Researcher: The target is a pyocin activator PrtN family protein from Psychrobacter: MTDTNTESILIERYQYNPLIPLKLVADDYLPEIKWETLKERARKQDLPFPVVIGGSKNRSTYHVNVKSLARWIDKVSADADKDHLSMQA

The starting nanobody, numbered sequentially, is: QVQLVESGGGLVQAGGSLRLSCAASRSDFNFPYMGWYRQAPGKQRELVADIIGRGRIRYADSVKGRFTIARDNAKNTAYLQMNSLKPEDTAVYYCNALEIWDGSGFLWGQGTQVTVSS

Co-folded model of the target and the binder:
Amino acid sequence: MTDTNTESILIERYQYNPLIPLKLVADDYLPEIKWETLKERARKQDLPFPVVIGGSKNRSTYHVNVKSLARWIDKVSADADKDHLSMQA
Amino acid sequence: QVQLVESGGGLVQAGGSLRLSCAASRSDFNFPYMGWYRQAPGKQRELVADIIGRGRIRYADSVKGRFTIARDNAKNTAYLQMNSLKPEDTAVYYCNALEIWDGSGFLWGQGTQVTVSS
Repeated sequence: MTDTNTESILIERYQYNPLIPLKLVADDYLPEIKWETLKERARKQDLPFPVVIGGSKNRSTYHVNVKSLARWIDKVSADADKDHLSMQA
Repeated sequence: QVQLVESGGGLVQAGGSLRLSCAASRSDFNFPYMGWYRQAPGKQRELVADIIGRGRIRYADSVKGRFTIARDNAKNTAYLQMNSLKPEDTAVYYCNALEIWDGSGFLWGQGTQVTVSS
């Protein structure tokens, strides 16, 4: 039985960086989406996980906390498990 | 308005292979999660395999090593390659997906029958 949890897997995948550039997260876990659209949704807080927005002047940076990404992955999986049980009525 | 359409099911002899496809009716919808479930007569629907983006994949223990899930993100299409089929794999196979941009939630296809004869 593997004791590895989602957060541990993500930490290893992203080289032990607790803040992951949004573009890398999207490349791995979201369907193809234009970068400008992804940024717009991030600024509106309209992504399924929180995005940390920083940077200086007119240059924004976008990062995802690894714990938040892990929570989203686990929630989607749990929601899918629950949803299929209700669909055979 | 968006629909999931399964294809690729059919009748096959034990030991054979089938490839199921699940395509969304619109390519402009984005589904981070796509999954395959199956339901045999008299049994509860069970997860066969699912995938988040191109990163996280799960398989039921009963299909590990025989089935492979993959996806084409550009087409919002998921594939289930089923090898070394057994009579116990006989079921209706359902595709689902989670849409996250418009709040639609989970969508399900109508199912495709897979029958494995001994």

Modeller: All the structures and binding effects here come from computation rather than measurement.

Researcher: Does R54I+G55V leave the nanobody binding better or worse than the starting design?

Modeller: Better, by prediction. In CDR2, I54 keeps the backbone hydrogen bond and packing with target D28, but loses arginine's bond to the target's D27 backbone. V55 trades glycine's backbone bond with D28 for packing against target D28 and Y29. Binder N30 and P32 lose contact with target P31. The added nonpolar surface may outweigh these losses, and this becomes the current lead.

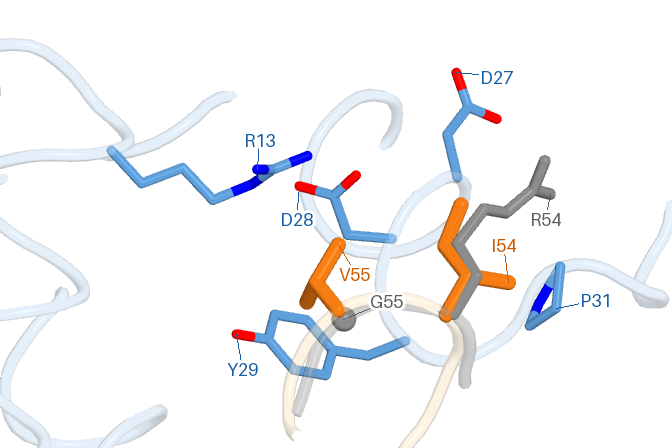
R54I+G55V beside target D27, D28 and Y29, with old side chains gray, new ones orange and target residues blue. Only one of the repeated predictions is pictured each time, with dashes for its possible hydrogen bonds; the text follows the consensus of the predictions, so the two can differ.

Researcher: Can I52L+I54G be regarded as beneficial for engaging the target?

Modeller: No, it is predicted to be detrimental. In CDR2, L52 still touches target Y29 and V76 but exchanges W72 for I73. G54 keeps the backbone bond to target D28, with no side chain to pack there. Either loss could matter.

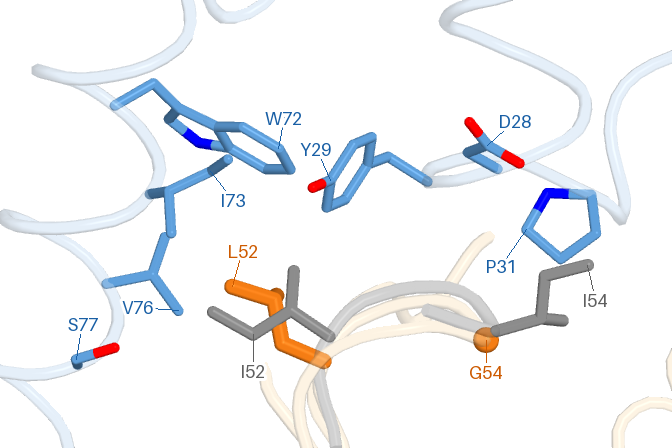
I52L+I54G with target D28, Y29, W72, I73 and V76.

Researcher: What should R58F+F106Y do to complex formation?

Modeller: It is predicted to be strongly disfavoured, and no reliable pose emerges. In the current lead, CDR2's R58 forms a salt bridge with target D81, which phenylalanine cannot replace. CDR3's F106 lies against target D79, A80 and D83, where an extra hydroxyl might not fit. Their effects can't be separated.

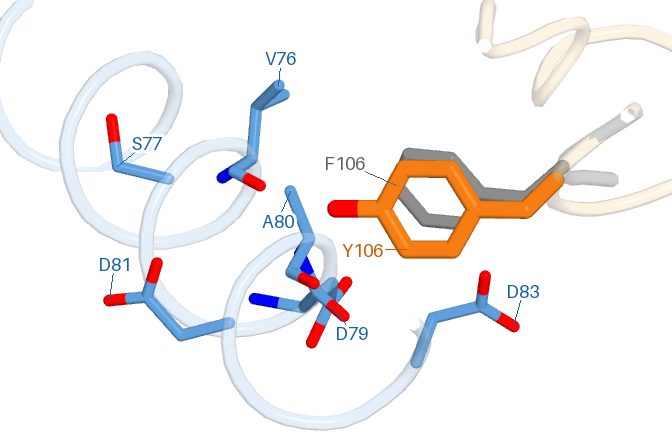
F106Y, overlaid on the earlier design's pose, near target D79, A80 and D83.

Researcher: Can you tell me whether P32A+I52V improves or worsens binding?

Modeller: It worsens predicted binding considerably. In CDR1, A32 keeps proline's contact with target W72 but loses L30, which binder I100 and W101 now touch. V52 retains target Y29 and W72 while swapping V76 for I73. Shortening both side chains may leave this hydrophobic patch underfilled.

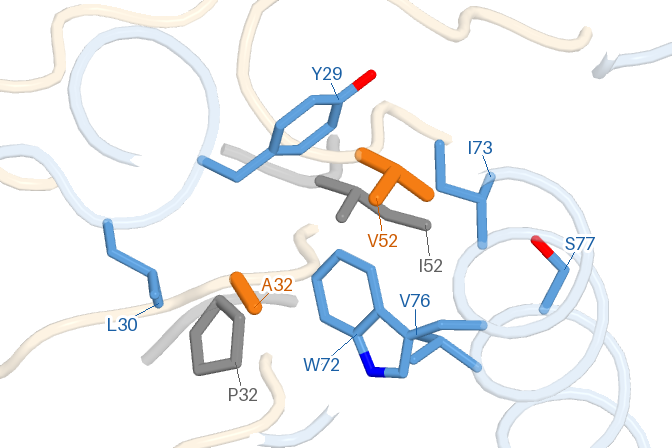
I52V+P32A with target Y29, L30, W72, I73 and V76.

Researcher: Which direction does binding move with G53I+R56Y?

Modeller: Sharply downward in the prediction, with no dependable placement of the binder. CDR2's G53 only grazes target D28, Y29 and P31, while R56 rests on target I73. Isoleucine may crowd the loop or restrict a bend that glycine allows, though the tyrosine could equally be responsible.

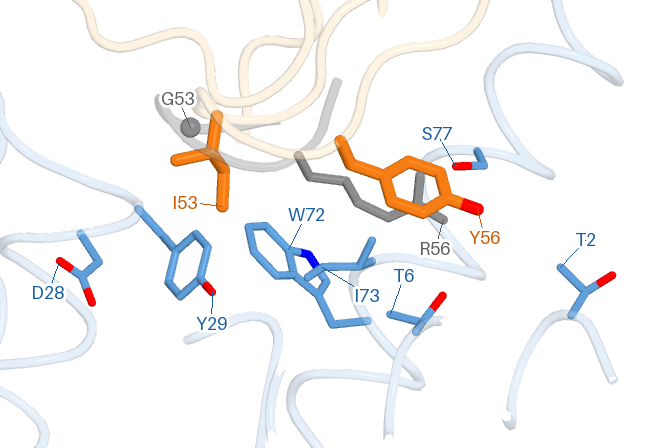
R56Y+G53I near target D28, Y29, W72 and I73.

Researcher: Is the nanobody a worse binder than the current lead after I54K+R56H+R58H?

Modeller: Yes, it is expected to bind far worse, and its pose is uncertain. These CDR2 mutations replace the residues meeting target D28, I73 and D81, respectively. Histidine is shorter than arginine and mostly uncharged, so losing the D81 salt bridge is one plausible cause.

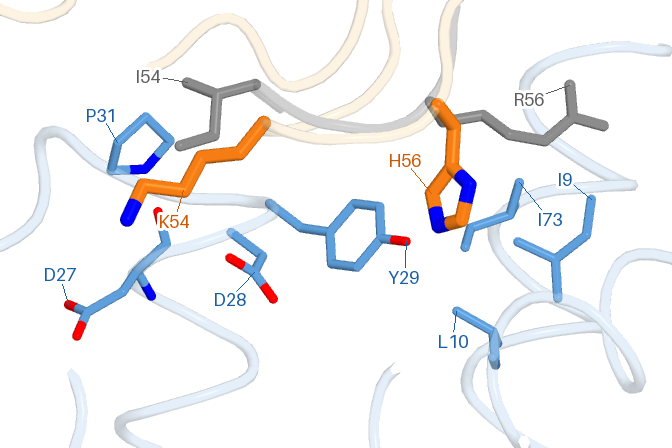
R56H+I54K, laid onto the earlier design's pose, near target D27, D28, Y29 and I73.

Researcher: Tell me whether V55T+R56N leaves binding better or worse.

Modeller: Much worse, as modelled, with no convincing complex. Binder V55 packs against target D28 and Y29, and R56 against I73. Threonine keeps valine's shape but replaces a methyl with a hydroxyl, while asparagine is short and polar. Together they may remove too much nonpolar surface.

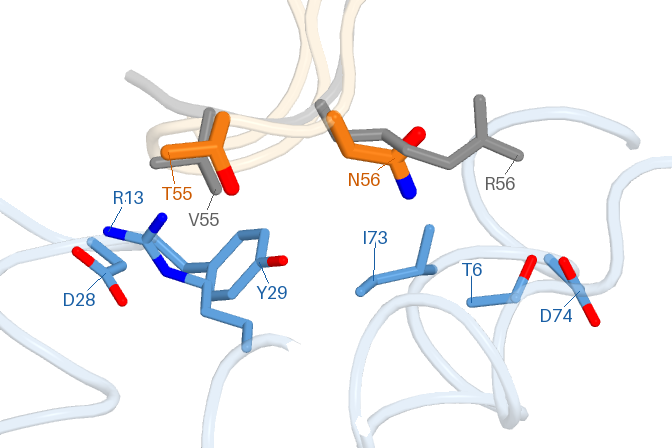
R56N+V55T, placed on the earlier design's pose, near target R13, D28, Y29 and I73.

Researcher: Would R56T+W101F benefit engagement of the target?

Modeller: Yes, it is predicted to be beneficial. T56 gives up target I73 to hydrogen-bond and pack with Y29, a pairing that suits threonine's hydroxyl and methyl. In CDR3, F101 keeps tryptophan's contacts with target I33, R41 and L47, so the smaller ring seems sufficient. Both mutations enter the current lead.

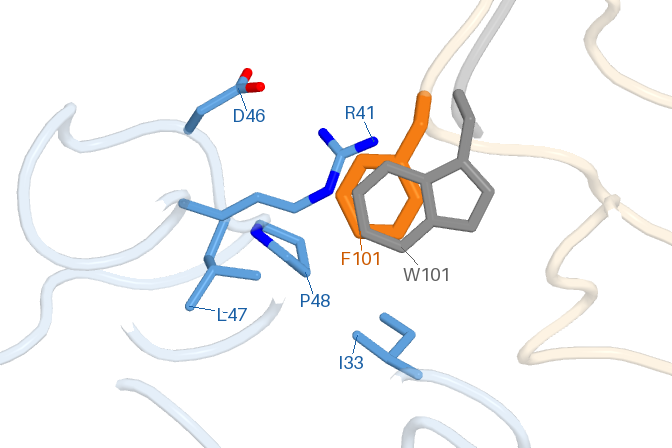
W101F with target I33, R41 and L47.

Researcher: Predict the effect of S27I+P32G on complex formation.

Modeller: It is predicted to be disfavoured. In CDR1, S27 only brushes target E32, and I27 finds no lasting partner. G32 loses proline's packing on target W72 and may loosen the loop. Binder I100 gains target L30, but binder L98 and W108 lose their contacts with target V76 and H84, respectively.

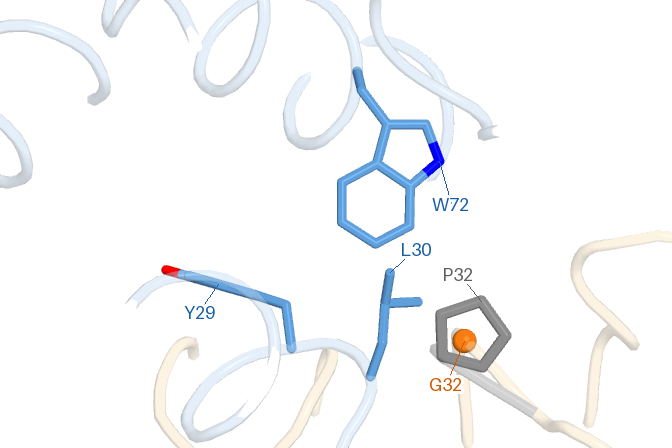
P32G beside target Y29, L30 and W72.

Researcher: Does V55G+F101W improve or worsen binding?

Modeller: It greatly worsens computed binding, leaving no trustworthy pose. Glycine removes the valine side chain that lies against target R13, D28 and Y29, while tryptophan enlarges the ring facing target I33, R41 and L47. Both residues occur in the starting design, so their surroundings presumably matter.

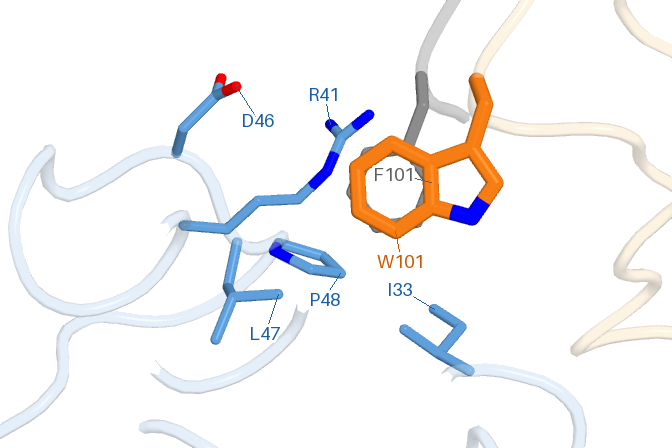
F101W near target I33, R41 and L47.

Researcher: Which way does binding go with P32A+I54G?

Modeller: Downward, according to the prediction. A32 still touches target W72, and binder I100 picks up target L30. G54 again keeps the backbone bond to target D28 but loses the packing. Both variants carrying I54G fall behind, suggesting that a side chain helps here, though neither isolates it.

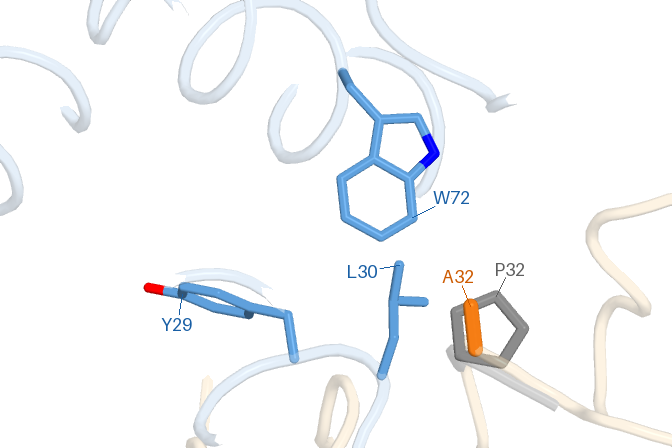
P32A with target Y29, L30 and W72.

Researcher: Is the nanobody a worse binder after P32F+I100D+F101W?

Modeller: Yes, its predicted binding is far worse. F32 leaves target W72 for L30 and I33, and binder N30 shifts from target I33 to E32. In CDR3, D100 loses isoleucine's packing on target P48, although W101 adds L30 and P48 to its partners. A charge probably suits this nonpolar patch poorly, and the bulkier rings may disturb the fit.

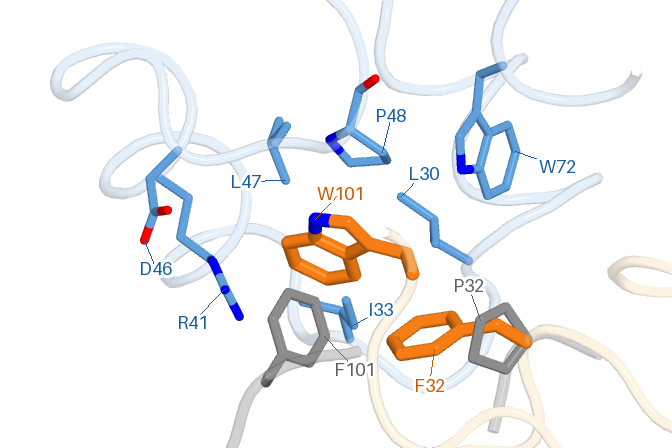
F101W+P32F, with the old binder laid onto the new pose, near target L30, I33, L47, P48 and W72.

Researcher: Does F29V+P32A+I100V leave binding better or worse than the current lead?

Modeller: Better, as computed. CDR1's F29 scarcely reaches target E32, and V29 has no stable contact. A32 keeps target W72, while V100 packs on target L30 as well as P48. Binder L98 loses target V76. The contacts don't clearly explain the gain, since position 100 also reaches L30 in weaker variants. All three mutations join the current lead.

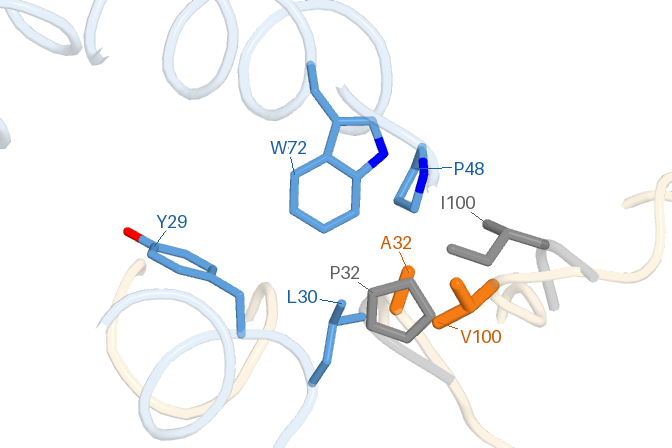
I100V+P32A with target L30, P48 and W72.

Researcher: Can I54R+V55G be considered beneficial?

Modeller: No, it is predicted to be highly detrimental. Restoring these starting residues preserves position 54's backbone bond and packing with target D28, but G55 only skims target R13, D28 and Y29. That points to the missing valine side chain as the likelier cause.

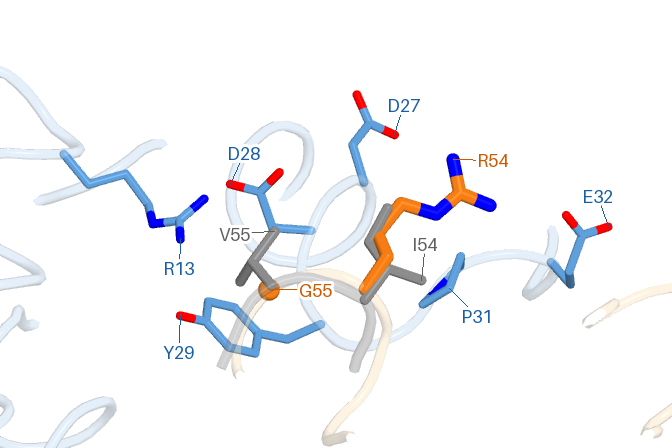
I54R+V55G beside target R13, D28 and Y29.

Researcher: How should V55H+T56S affect complex formation?

Modeller: It is predicted to be heavily disfavoured. H55 gains hydrogen bonds to target R13 and D28 and packs on both, but loses Y29. S56, lacking threonine's methyl, loses both the packing and the hydrogen bond with that tyrosine. The new polar contacts apparently cannot make up for releasing target Y29.

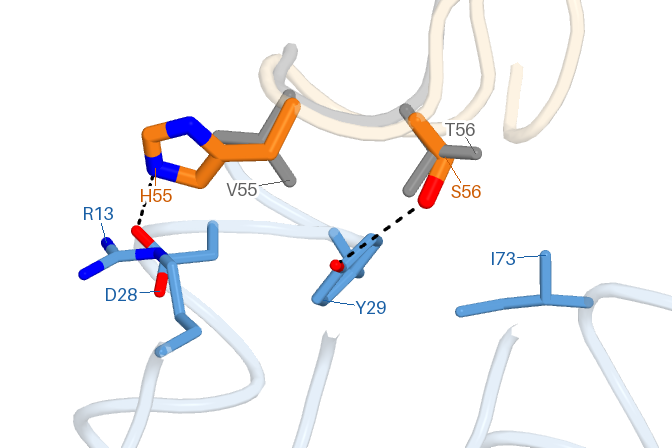
V55H+T56S with target R13, D28, Y29 and I73.

Researcher: Can you tell me whether V29F+V55G improves or worsens binding?

Modeller: It worsens modelled binding severely, and no pose is credible. Binder V29 has no consistent target contact to lose, whereas V55 covers target R13, D28 and Y29. Every variant that introduces V55G fares far worse, which implicates it, though phenylalanine could also alter CDR1's shape.

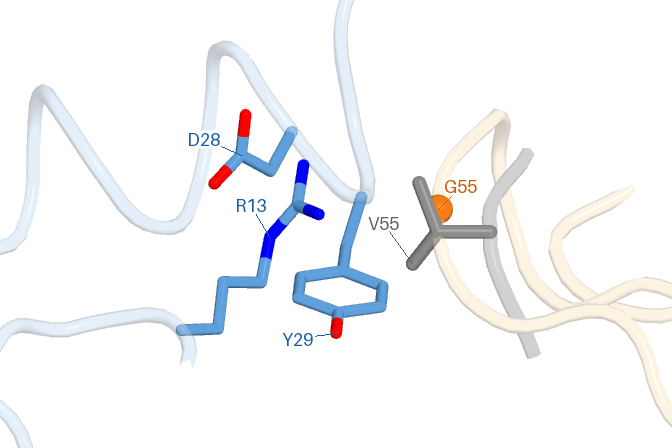
V55G near target R13, D28 and Y29.

Researcher: In which direction does Y33W+N96D+F101S move binding?

Modeller: Steeply downward, by prediction, without a reliable pose. CDR1's Y33 sits on target V76 and A80, where tryptophan may be too large. In CDR3, N96 lies at the edge of target D83, so aspartate could be repelled, and S101 removes the ring facing target I33, R41 and L47. Any of these could contribute.

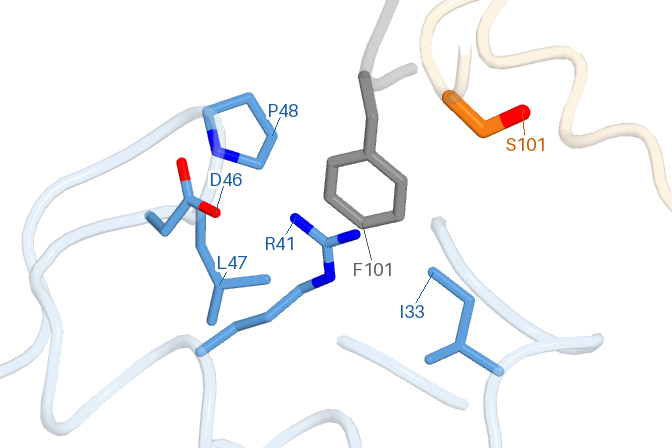
F101S, overlaid on the earlier design's pose, near target I33, R41 and L47.

Researcher: Which design comes out best overall?

Modeller: The one carrying F29V+P32A+R54I+G55V+R56T+I100V+W101F. It is predicted to bind far better than the start, with moderate confidence in its interface. Its sequence is: QVQLVESGGGLVQAGGSLRLSCAASRSDVNFAYMGWYRQAPGKQRELVADIIGIVTIRYADSVKGRFTIARDNAKNTAYLQMNSLKPEDTAVYYCNALEVFDGSGFLWGQGTQVTVSS

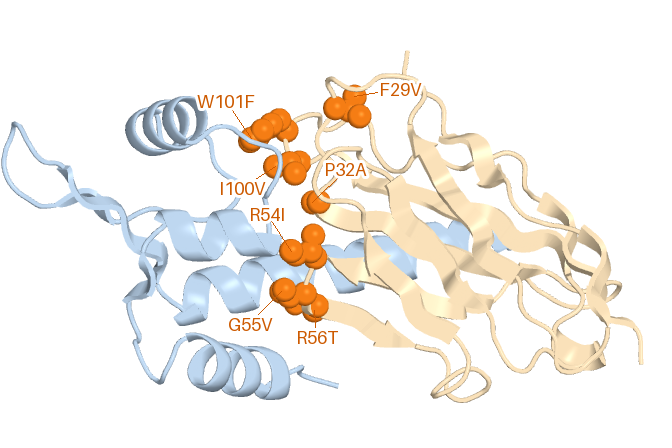
The whole final complex, with the target pale blue, the binder pale orange and side chains that differ from the start as orange spheres.

Researcher: What does this target want from a binder?

Modeller: The predictions favour compact side chains packed around target D28 and Y29, though every mutation here comes with others, so individual roles are inferred. In CDR2, that means isoleucine at 54 against D28, valine at 55 across R13, D28 and Y29, and threonine at 56 hydrogen-bonding to Y29. Binder I52 covers the neighbouring hydrophobic patch of target W72, I73 and V76, and R58 supplies a positive charge for target D81.

They also favour modest nonpolar residues at binder positions 32 and 100, facing target W72 and L30 with P48, respectively, and phenylalanine at 101 against target I33, R41 and L47. Binder Y33 and F106 lie along the target helix from V76 to D83. The framework contributes too, with Y37, R45 and W108 meeting target H84, and W108 hydrogen-bonding to D83.

The mutations to avoid, judging from the combinations predicted to bind worse, are glycine at binder positions 32, 54 or 55, polar replacements for V55, bulk at 53, a charge at 100, and loss of R58 or the ring at 101.